The target is an HTH cro/C1-type domain-containing protein from bacteria, possibly a single domain of it: MKTTFGEYIRLLRNKNELTLTQLAAKLDLDSANLSKIENGKRDFDEKRLPKLAKIFKLNLTELRNEYVTDQIGKHIYETNCTKQLLQVAEEKAEYRRKLNKTLQA

The starting binder is a nanobody, numbered sequentially along its chain: QVQLVETGGGLVQPGGSLKLSCAASGSISRALWLGWYRQAPGKQRELVATMNPADETKSEDSVKGRFTISRDNAKNTVYLQMNSLKPEDTAVYYCNALISGGGVADYWGQGTQVTVSS

Modelled complex:
């Protein structure tokens, strides 16, 4: 079963027997804000990912990958992006990688 | 998709031991959370023991000191060692894994019956 990043946070919170108030406090958020994040009504702040990883003993790189893929997936859904357009987007990403190498060289 | 299959349940006398196995059809090496739950007749499913990604384990008070969760990544298997079994431990035991990899998913096994009776 696939989950959004908000649902991912909720699953981890529930399995670790934390209330909304308890996890929100650990993340320096209020419980209403965390509730909206878990329900997909508000994006999780990428800058808080290290704190989230520390709370649940997660590998930060893997957690960041989960966050980024969820953000990309949400954008694909919201724009009705086709597989063909995704191939073009990948080509544009490769161009940016080449441009960055050229600027650094 | 990962499938979890529990084995090792059965009938055992009070004071006895069992080791439950949970074979996964996919990798559990990147599991975000591993756990065992149980459900006794007429009761809600309850958490028994957990393991986090740092291999830190926790057992619930009702089974603390008697049940130990472990895993073998090479065999893709999660275990529950159950010692000093009591009639109150009679339940269906479920394996649960939260696994990341091409998405995040919460997987459950079908359960294995443990019966502790004279």
């Amino acid at each position: 079963m696939k989950t959004t990043f908000g649902e991912y946070i909720r699953l981890l919170r529930n399995k670790n027997e934390l209330t909304l108030t308890q996890l929100a406090a650990k993340l320096d958020l209020d419980s209403a804000n965390l509730s909206k994040i878990e329900n997909g009504k508000r994006d999780f702040d990428e800058k808080r990912l290290p704190k989230l990883a520390k709370i649940f003993k997660l590998n930060l790189t893997e957690l960041r990958n989960e966050y980024v893929t969820d953000q990309i997936g949400k954008h694909i859904y919201e724009t009705n992006c086709t597989k063909q357009l995704l191939q073009v987007a990948e080509e544009k990403a490769e161009y940016r990688r080449k441009l960055n190498k050229t600027l650094q060289a | 998709q990962v499938q979890l299959v529990e084995t090792g349940g059965g009938l055992v006398q009070p004071g006895g031991s069992l080791k439950l196995s949970c074979a996964a059809s996919g990798s559990i090496s990147r599991a975000l959370w591993l756990g065992w739950y149980r459900q006794a007749p007429g009761k809600q499913r309850e958490l028994v023991a957990t393991m986090n990604p740092a291999d830190e384990t926790k057992s619930e008070d009702s089974v603390k000191g008697r049940f130990t969760i472990s895993r073998d990544n090479a065999k893709n298997t999660v275990y529950l060692q159950m010692n000093s079994l009591k009639p109150e431990d009679t339940a269906v035991y479920y394996c649960n894994a939260l696994i990341s990899g091409g998405g995040v998913a919460d997987y459950w096994g079908q359960g294995t019956q443990v019966t502790v009776s004279s």

The target site combines helical residues (Tyr8, Leu11, Leu12, Lys15, Asn16, Phe56, Glu62, Asn65, Glu66, Thr69) with loop residues (Met1, Lys2, Thr3, Glu17, Lys57, Leu58). The starting nanobody has no reliably modelled position on the target. All structures and binding effects here come from computation, and none has been measured.

Each design modifies the incumbent, the best binder so far, and is compared with it.

## Asn52→Gly/Gly103→Gln

What happens when CDR2 loses a side chain and CDR3 gains one? Neither Asn52 nor Gly103 has a known partner on the target.

Result: The predicted effect is negative. The binder still lacks a dependable pose, so contacts cannot explain why.

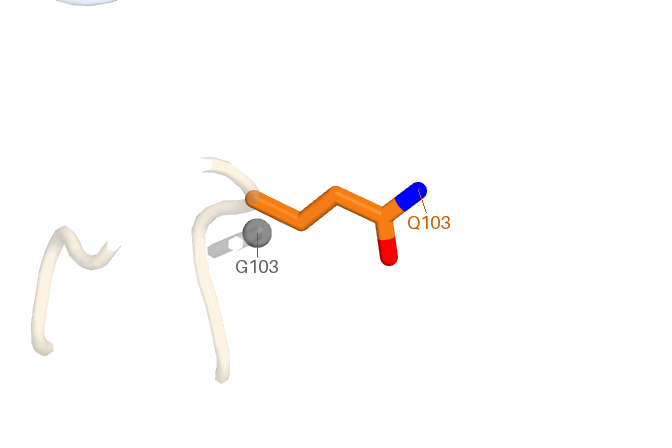
Gly103→Gln, with the old binder overlaid on the new pose, the old residue gray and the new orange; target residues would be blue, but none is close enough to draw. Dashes in these pictures mark polar contacts in a single prediction; the text goes by what most predictions agree on, which may be fewer bonds.

## Asn96→Gln/Ala105→Gln

Does CDR3 suit glutamine in place of Asn96 and Ala105, whose contacts are also unknown?

Result: The pair is predicted to impair binding. The pose remains uncertain, and neither change can be singled out.

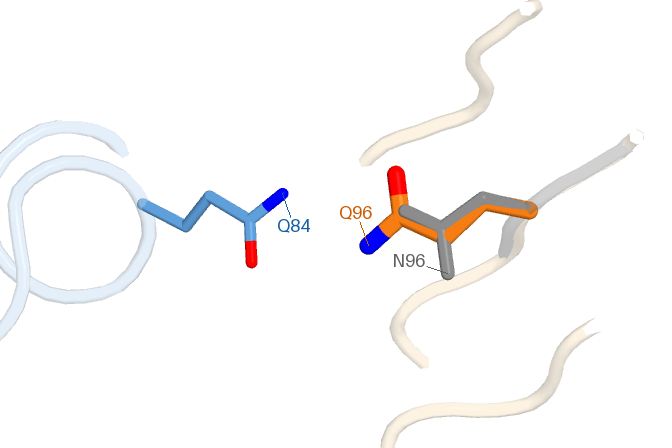
Asn96→Gln near the target's Gln84, with the old binder overlaid on the new pose.

## Gly103→Trp

What does a large aromatic ring do at Gly103, a CDR3 position with no established contact?

Result: This change is predicted to improve binding and is kept. The binder now has a credible pose, with Trp103 resting against the target's Lys2 and Thr3. The broad ring probably gives the flexible, glycine-rich loop a surface to settle on.

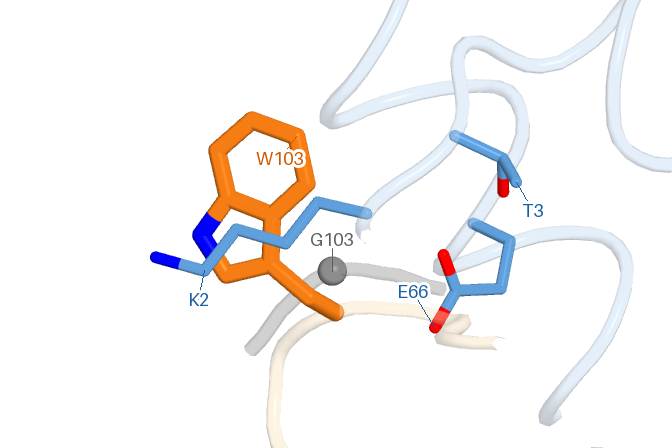
Gly103→Trp with the target's Lys2, Thr3 and Glu66.

## Trp33→Phe

In CDR1, Trp33 lies against the target's Lys15 and Asn16. How does a smaller ring fare?

Result: The predicted effect is strongly positive, and Phe33 joins the incumbent. It keeps only the Lys15 contact. The binder's Val104 gains a backbone hydrogen bond with the target's Met1, while Leu98 and Val104 lose some packing. The smaller ring may let the binder seat differently, though contacts alone hardly explain so large a gain.

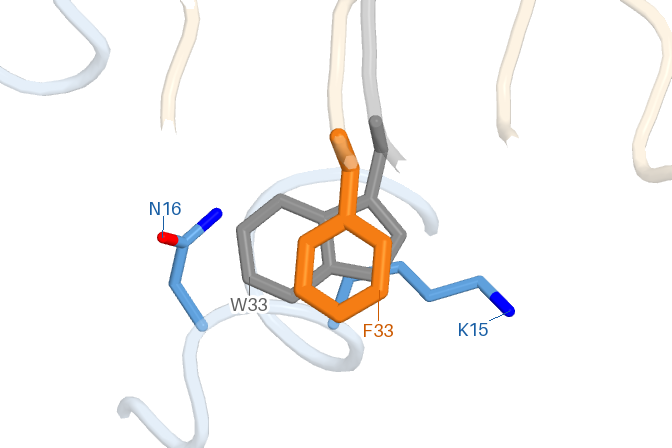
Trp33→Phe with the target's Lys15 and Asn16.

## Asn96→Ile

The binder's Asn96 now hydrogen-bonds to the target's Lys15. Can a hydrophobic residue of similar size stand in?

Result: Ile96 is predicted to impair binding severely, and the pose becomes uncertain again. Isoleucine cannot accept a hydrogen bond from lysine, which suggests that this polar contact helps locate the binder.

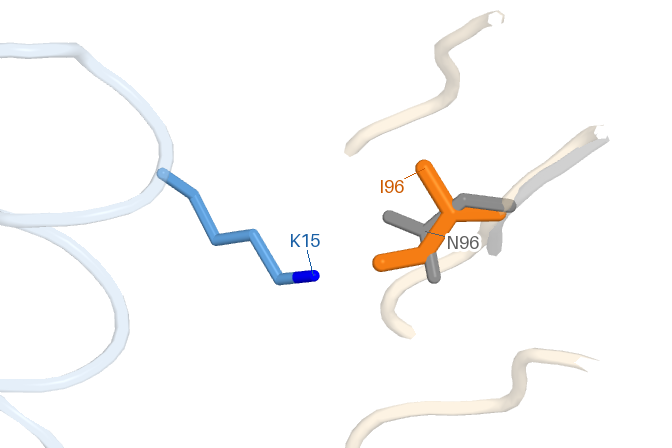
Asn96→Ile by the target's Lys15, with the variant overlaid on the earlier design's pose.

## Leu32→Ala/Gly102→Ile

Leu32 in CDR1 contacts the target's Tyr8, while Gly102 in CDR3 only grazes Glu66. What if the first shrinks and the second grows?

Result: Together they are predicted to improve binding, and both are carried forward. Ala32 still reaches Tyr8, and the Ile102 backbone hydrogen-bonds to Glu66 and Thr69. The binder's Lys58 gains a salt bridge with the target's Glu17, and Leu98 adds packing on Tyr8 and Leu12, although Ser100 and Val104 lose hydrogen bonds. The fit seems to shift broadly, and neither change can claim the credit alone.

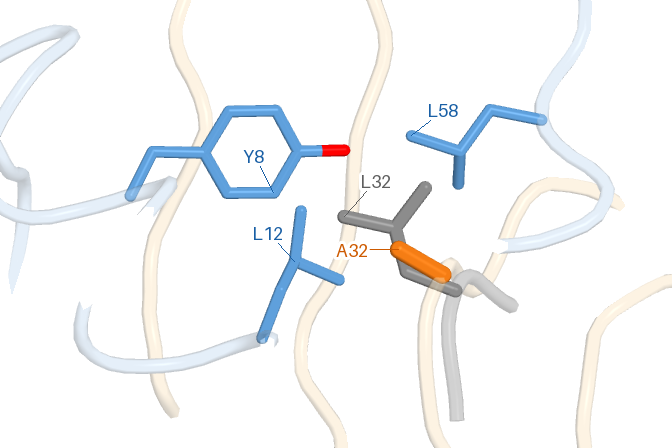
Leu32→Ala with the target's Tyr8, Leu12 and Leu58.

## Trp103→Leu

Trp103 covers the target's Lys2 and hydrogen-bonds to the Thr3 backbone. Can leucine do the same job?

Result: The predicted effect is negative. Leu103 merely brushes Glu66, and neighboring Val104 loses its backbone hydrogen bonds to Thr3 and Glu66. Leucine has neither the flat ring nor its NH donor, so hydrophobicity alone appears insufficient here.

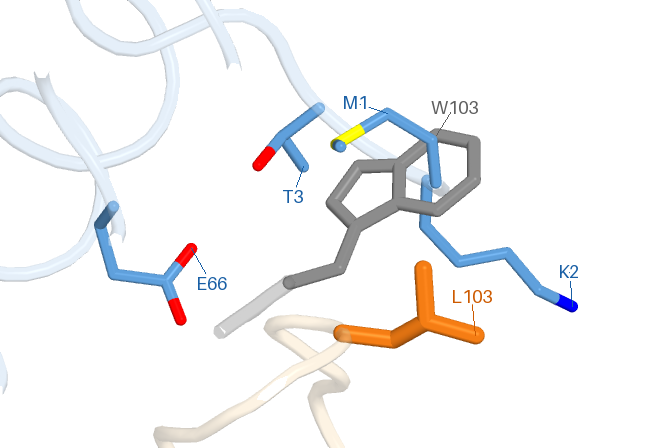
Trp103→Leu with the target's Met1, Lys2, Thr3 and Glu66.

## Ala105→Gly

How much does the methyl group of Ala105, which touches the target's Lys2, matter?

Result: Removing it is predicted to impair binding. Gly105 scarcely reaches Met1, and Trp103 loses its hold on Lys2 and Thr3, though the Ile102 backbone gains a hydrogen bond to Lys2. Lost packing and extra flexibility probably unsettle this stretch of CDR3.

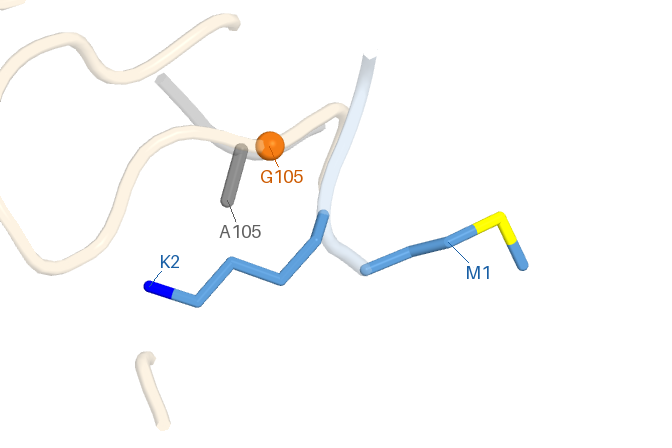
Ala105→Gly with the target's Met1 and Lys2.

## Ser100→Arg/Ala105→Gly

Ser100 in CDR3 sits at the edge of the target's Tyr8, Glu62 and Glu66, and Ala105 touches Lys2. What does arginine at 100 do alongside glycine at 105?

Result: The predicted effect is strongly negative. Arg100 leans on Tyr8 and forms a salt bridge with Glu62, but Trp103 again loses its contacts, and Val104 loses its backbone pairing with Thr3. Glycine alone cost less, so arginine seems to add harm in this setting despite its complementary charge.

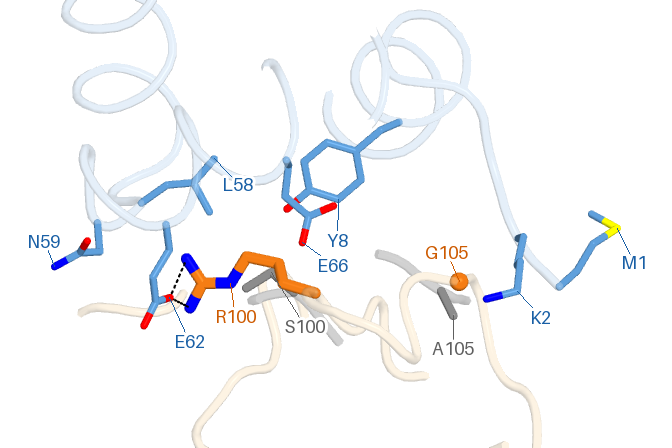
Ser100→Arg/Ala105→Gly with target residues including Lys2, Tyr8, Glu62 and Glu66.

## Ala105→Val

Is there room for a branched side chain where Ala105 meets the target's Lys2?

Result: Valine is predicted to leave binding about the same, so alanine stays. Val105 contacts both Met1 and Lys2. Nearby, Val104 gains a hydrogen bond to Thr3, while CDR3 loses others to Thr3 and Glu66. The gains and losses plausibly cancel.

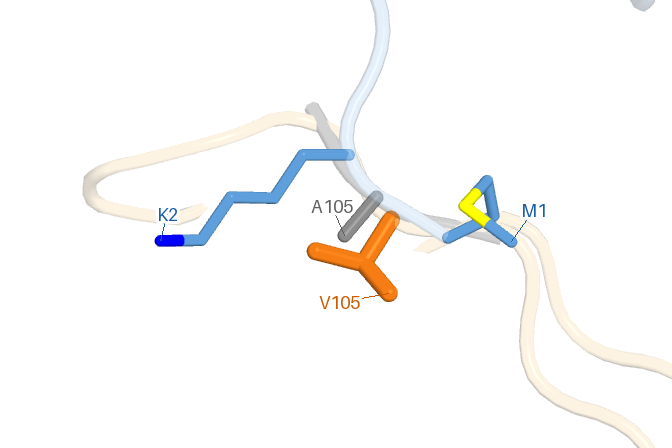
Ala105→Val with the target's Met1 and Lys2.

## Pro53→Thr/Ala105→Pro

Pro53 in CDR2 rests on the target's Lys57, and Ala105 on Lys2. What follows if one loop gives up a proline and the other acquires one?

Result: The combination is predicted to impair binding greatly. Thr53 hydrogen-bonds to the Lys57 backbone, and Pro105 lies against Thr3 and Tyr8. The binder's Ala32 and Ala54 lose their packing, and Trp103 its bond to Thr3. Altered backbone constraints could disturb either loop, and the two effects cannot be separated.

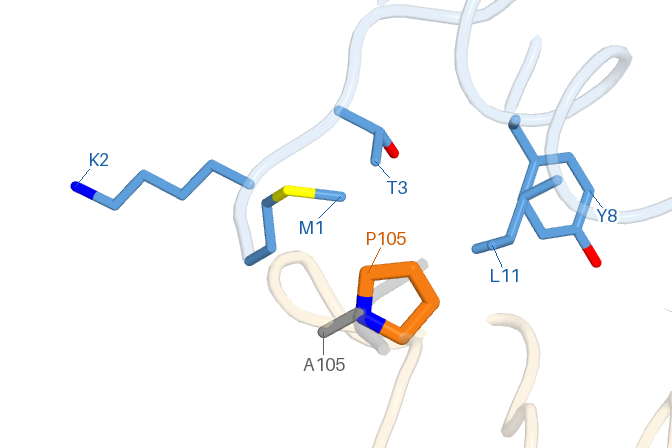
Ala105→Pro with the target's Met1, Lys2, Thr3, Tyr8 and Leu11.

## Val104→Ala

Val104 packs against the target's Tyr8 and Glu66, and its backbone hydrogen-bonds to Thr3 and Glu66. What does trimming its side chain do?

Result: The predicted effect is positive, and Ala104 enters the incumbent. It gives up packing on Glu66 but keeps Tyr8 and the backbone bonds, adding further hydrogen bonding to Thr3. The binder's Ile102 now also packs against Thr69. A smaller side chain probably lets the main chain sit closer.

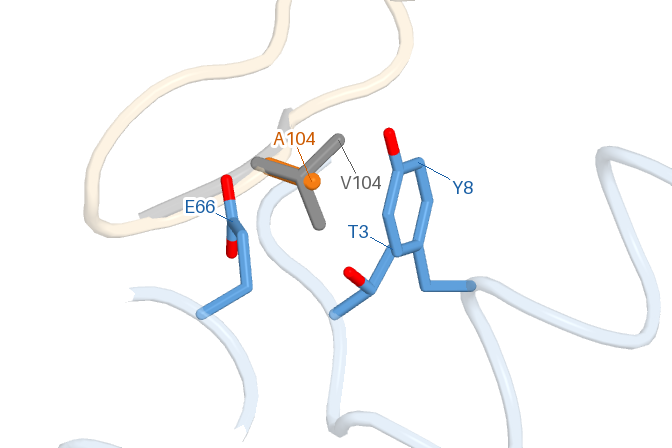
Val104→Ala with the target's Thr3, Tyr8 and Glu66.

## Gly101→Leu

The backbone of Gly101 in CDR3 hydrogen-bonds to the target's Glu66. How does this position take a side chain?

Result: Leucine is predicted to impair binding. It loses that bond and makes only glancing contact with Glu62. Ile102 comes away from Thr69, although Ser100 and Ala104 gain contacts. Glycine may allow a turn that larger residues find difficult.

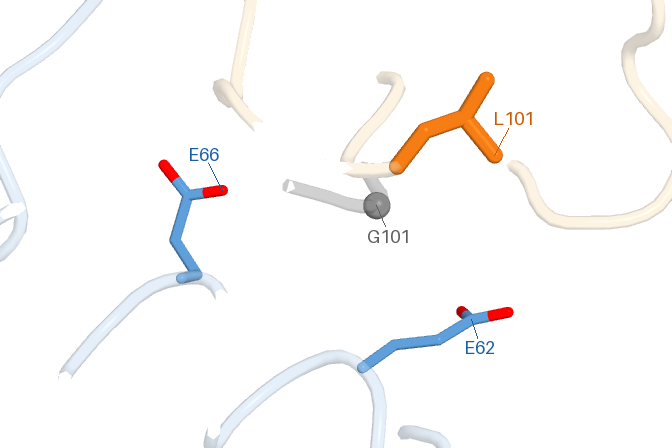
Gly101→Leu with the target's Glu62 and Glu66.

## Pro53→Glu/Gly101→Tyr

Pro53 touches the target's Lys57, and Gly101 bonds to Glu66. How do an acid and an aromatic ring fare in their places?

Result: The predicted effect is negative and large. Glu53 hydrogen-bonds to the backbone of the target's Asn59 but sits near the like charge of Glu62. Tyr101 hardly touches Glu66, and Ile102 again leaves Thr69. Charge repulsion and a distorted turn may both contribute.

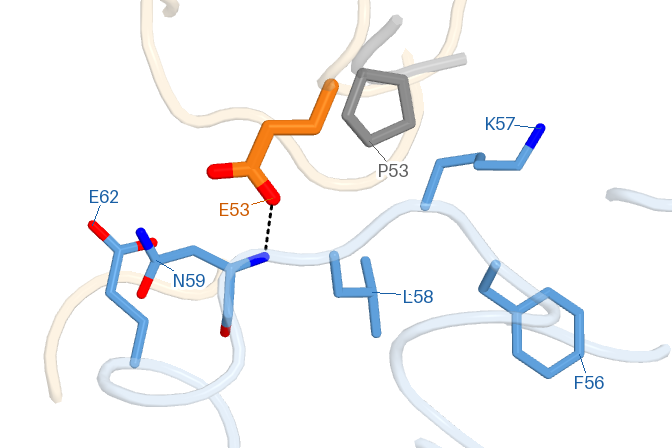
Pro53→Glu with the target's Phe56, Lys57, Leu58, Asn59 and Glu62.

## Leu98→Asn

Leu98 in CDR3 nestles among the target's Tyr8, Leu11, Leu12 and Lys15. Will this spot take a polar residue of similar size?

Result: Asparagine is predicted to impair binding sharply. It keeps only Leu11, and the binder loses contacts at Ala32, Glu56 and Ile102. This largely nonpolar patch probably offers an amide little in exchange for the water it must shed.

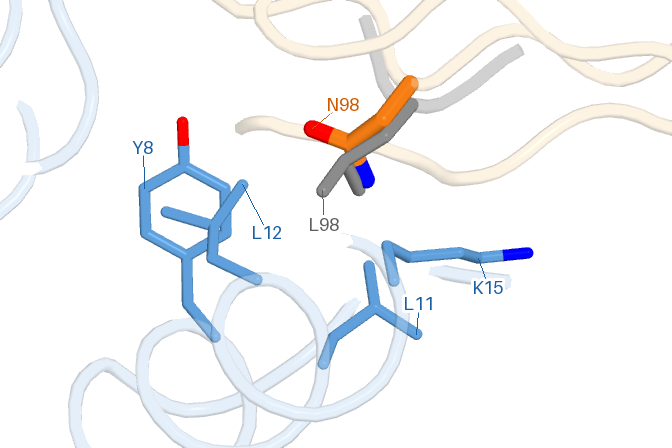
Leu98→Asn with the target's Tyr8, Leu11, Leu12 and Lys15.

## Glu56→Val

The binder's Glu56, in CDR2, forms a salt bridge with the target's Lys57. What happens without its charge?

Result: The predicted effect is roughly neutral, and Glu56 stays. Val56 makes no lasting contact with the target, so the bridge appears dispensable, perhaps because water competes well for both charges.

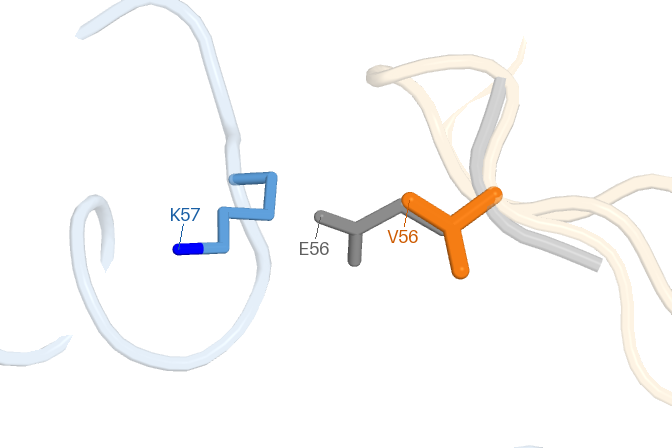
Glu56→Val with the target's Lys57.

## Ala54→Trp

Ala54 in CDR2 also touches the target's Lys57. What does a much larger side chain do here?

Result: Tryptophan is predicted to impair binding substantially. It spreads over the target's Asn16, Phe56 and Lys57 and hydrogen-bonds to the Ile55 backbone. New contacts appear elsewhere too, but the binder's Ala32, Leu47 and Glu56 lose their partners. The ring seems to gain its contacts by pushing the binder into a poorer position.

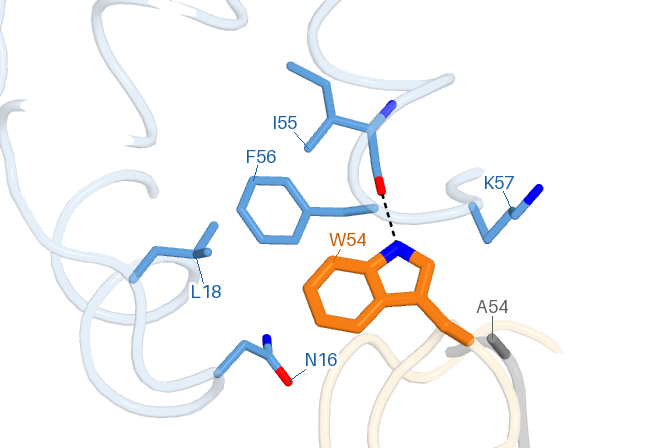
Ala54→Trp with the target's Asn16, Leu18, Ile55, Phe56 and Lys57, the old binder overlaid on the new pose.

## Glu56→Arg/Asp106→Met

The binder's Glu56 pairs with the target's Lys57. Asp106, in CDR3, forms a salt bridge with Lys15, touches Leu11 and bonds backbone to backbone with Met1. What if both acids are replaced?

Result: A strongly negative effect is predicted. Arg56 finds no steady partner. Met106 retains Met1 and Leu11 but loses the salt bridge, and the binder's Leu98 slips off Lys15. Since valine was tolerated at 56, the likely causes are the missing charge at 106, a positive charge near Lys57, or both.

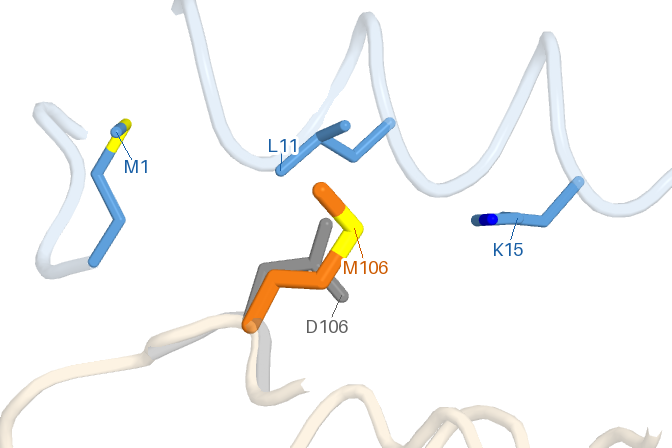
Asp106→Met with the target's Met1, Leu11 and Lys15.

## Asp106→Leu

With Asp106 contacting the target's Met1, Leu11 and Lys15, what does a hydrophobic replacement do on its own?

Result: Leucine is predicted to impair binding. Like methionine, it keeps Met1 and Leu11 while the salt bridge and Leu98's packing on Lys15 disappear. The binder's Tyr37 picks up a hydrogen bond to Lys15, apparently a poor substitute for a negative charge.

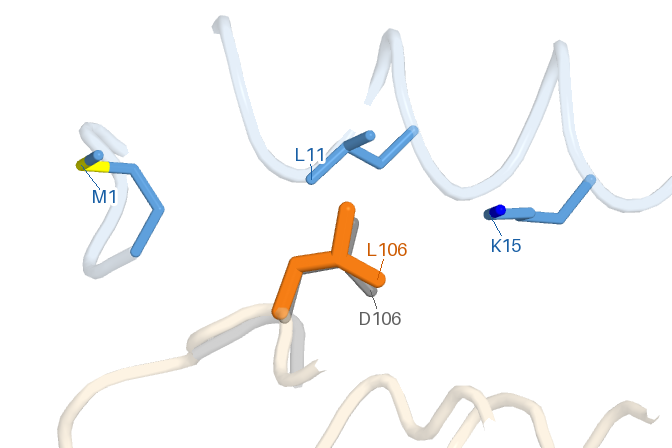
Asp106→Leu with the target's Met1, Leu11 and Lys15.

## What this target wants

The best design carries Leu32→Ala/Trp33→Phe/Gly102→Ile/Gly103→Trp/Val104→Ala. It has a confidently modelled interface and is predicted to bind far better than the start.

Its sequence is: QVQLVETGGGLVQPGGSLKLSCAASGSISRAAFLGWYRQAPGKQRELVATMNPADETKSEDSVKGRFTISRDNAKNTVYLQMNSLKPEDTAVYYCNALISGIWAADYWGQGTQVTVSS

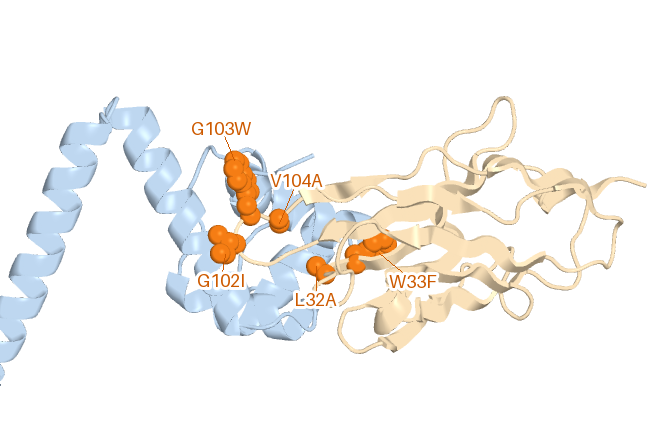
The final complex, with the target pale blue, the binder pale orange and the side chains that differ from the start as orange spheres.

The predictions favor an interface carried mainly by CDR3. Hydrophobic Leu98 covers the target's patch of Tyr8, Leu11 and Leu12. The adjacent Lys15 is best met by a hydrogen-bond acceptor at binder position 96 and an acid at 106, with phenylalanine preferred to tryptophan at 33.

Further along CDR3, the backbone hydrogen-bonds to the target's Met1, Thr3, Glu66 and Thr69. That arrangement favors glycine at 101, tryptophan at 103, a small alanine at 104, and alanine or valine at 105. Ala32 and Ile102 are favored as a pair, their separate contributions unknown. In CDR2, compact Pro53 and Ala54 rest on the target's Lys57, while the salt bridge from Glu56 looks optional.

The predictions argue against bulk at 54 or 101, glycine at 105, a polar residue at 98, and hydrophobic replacements for the polar partners of Lys15. An added contact is no guarantee of progress, since several designs made new ones while giving up others that appear to matter more.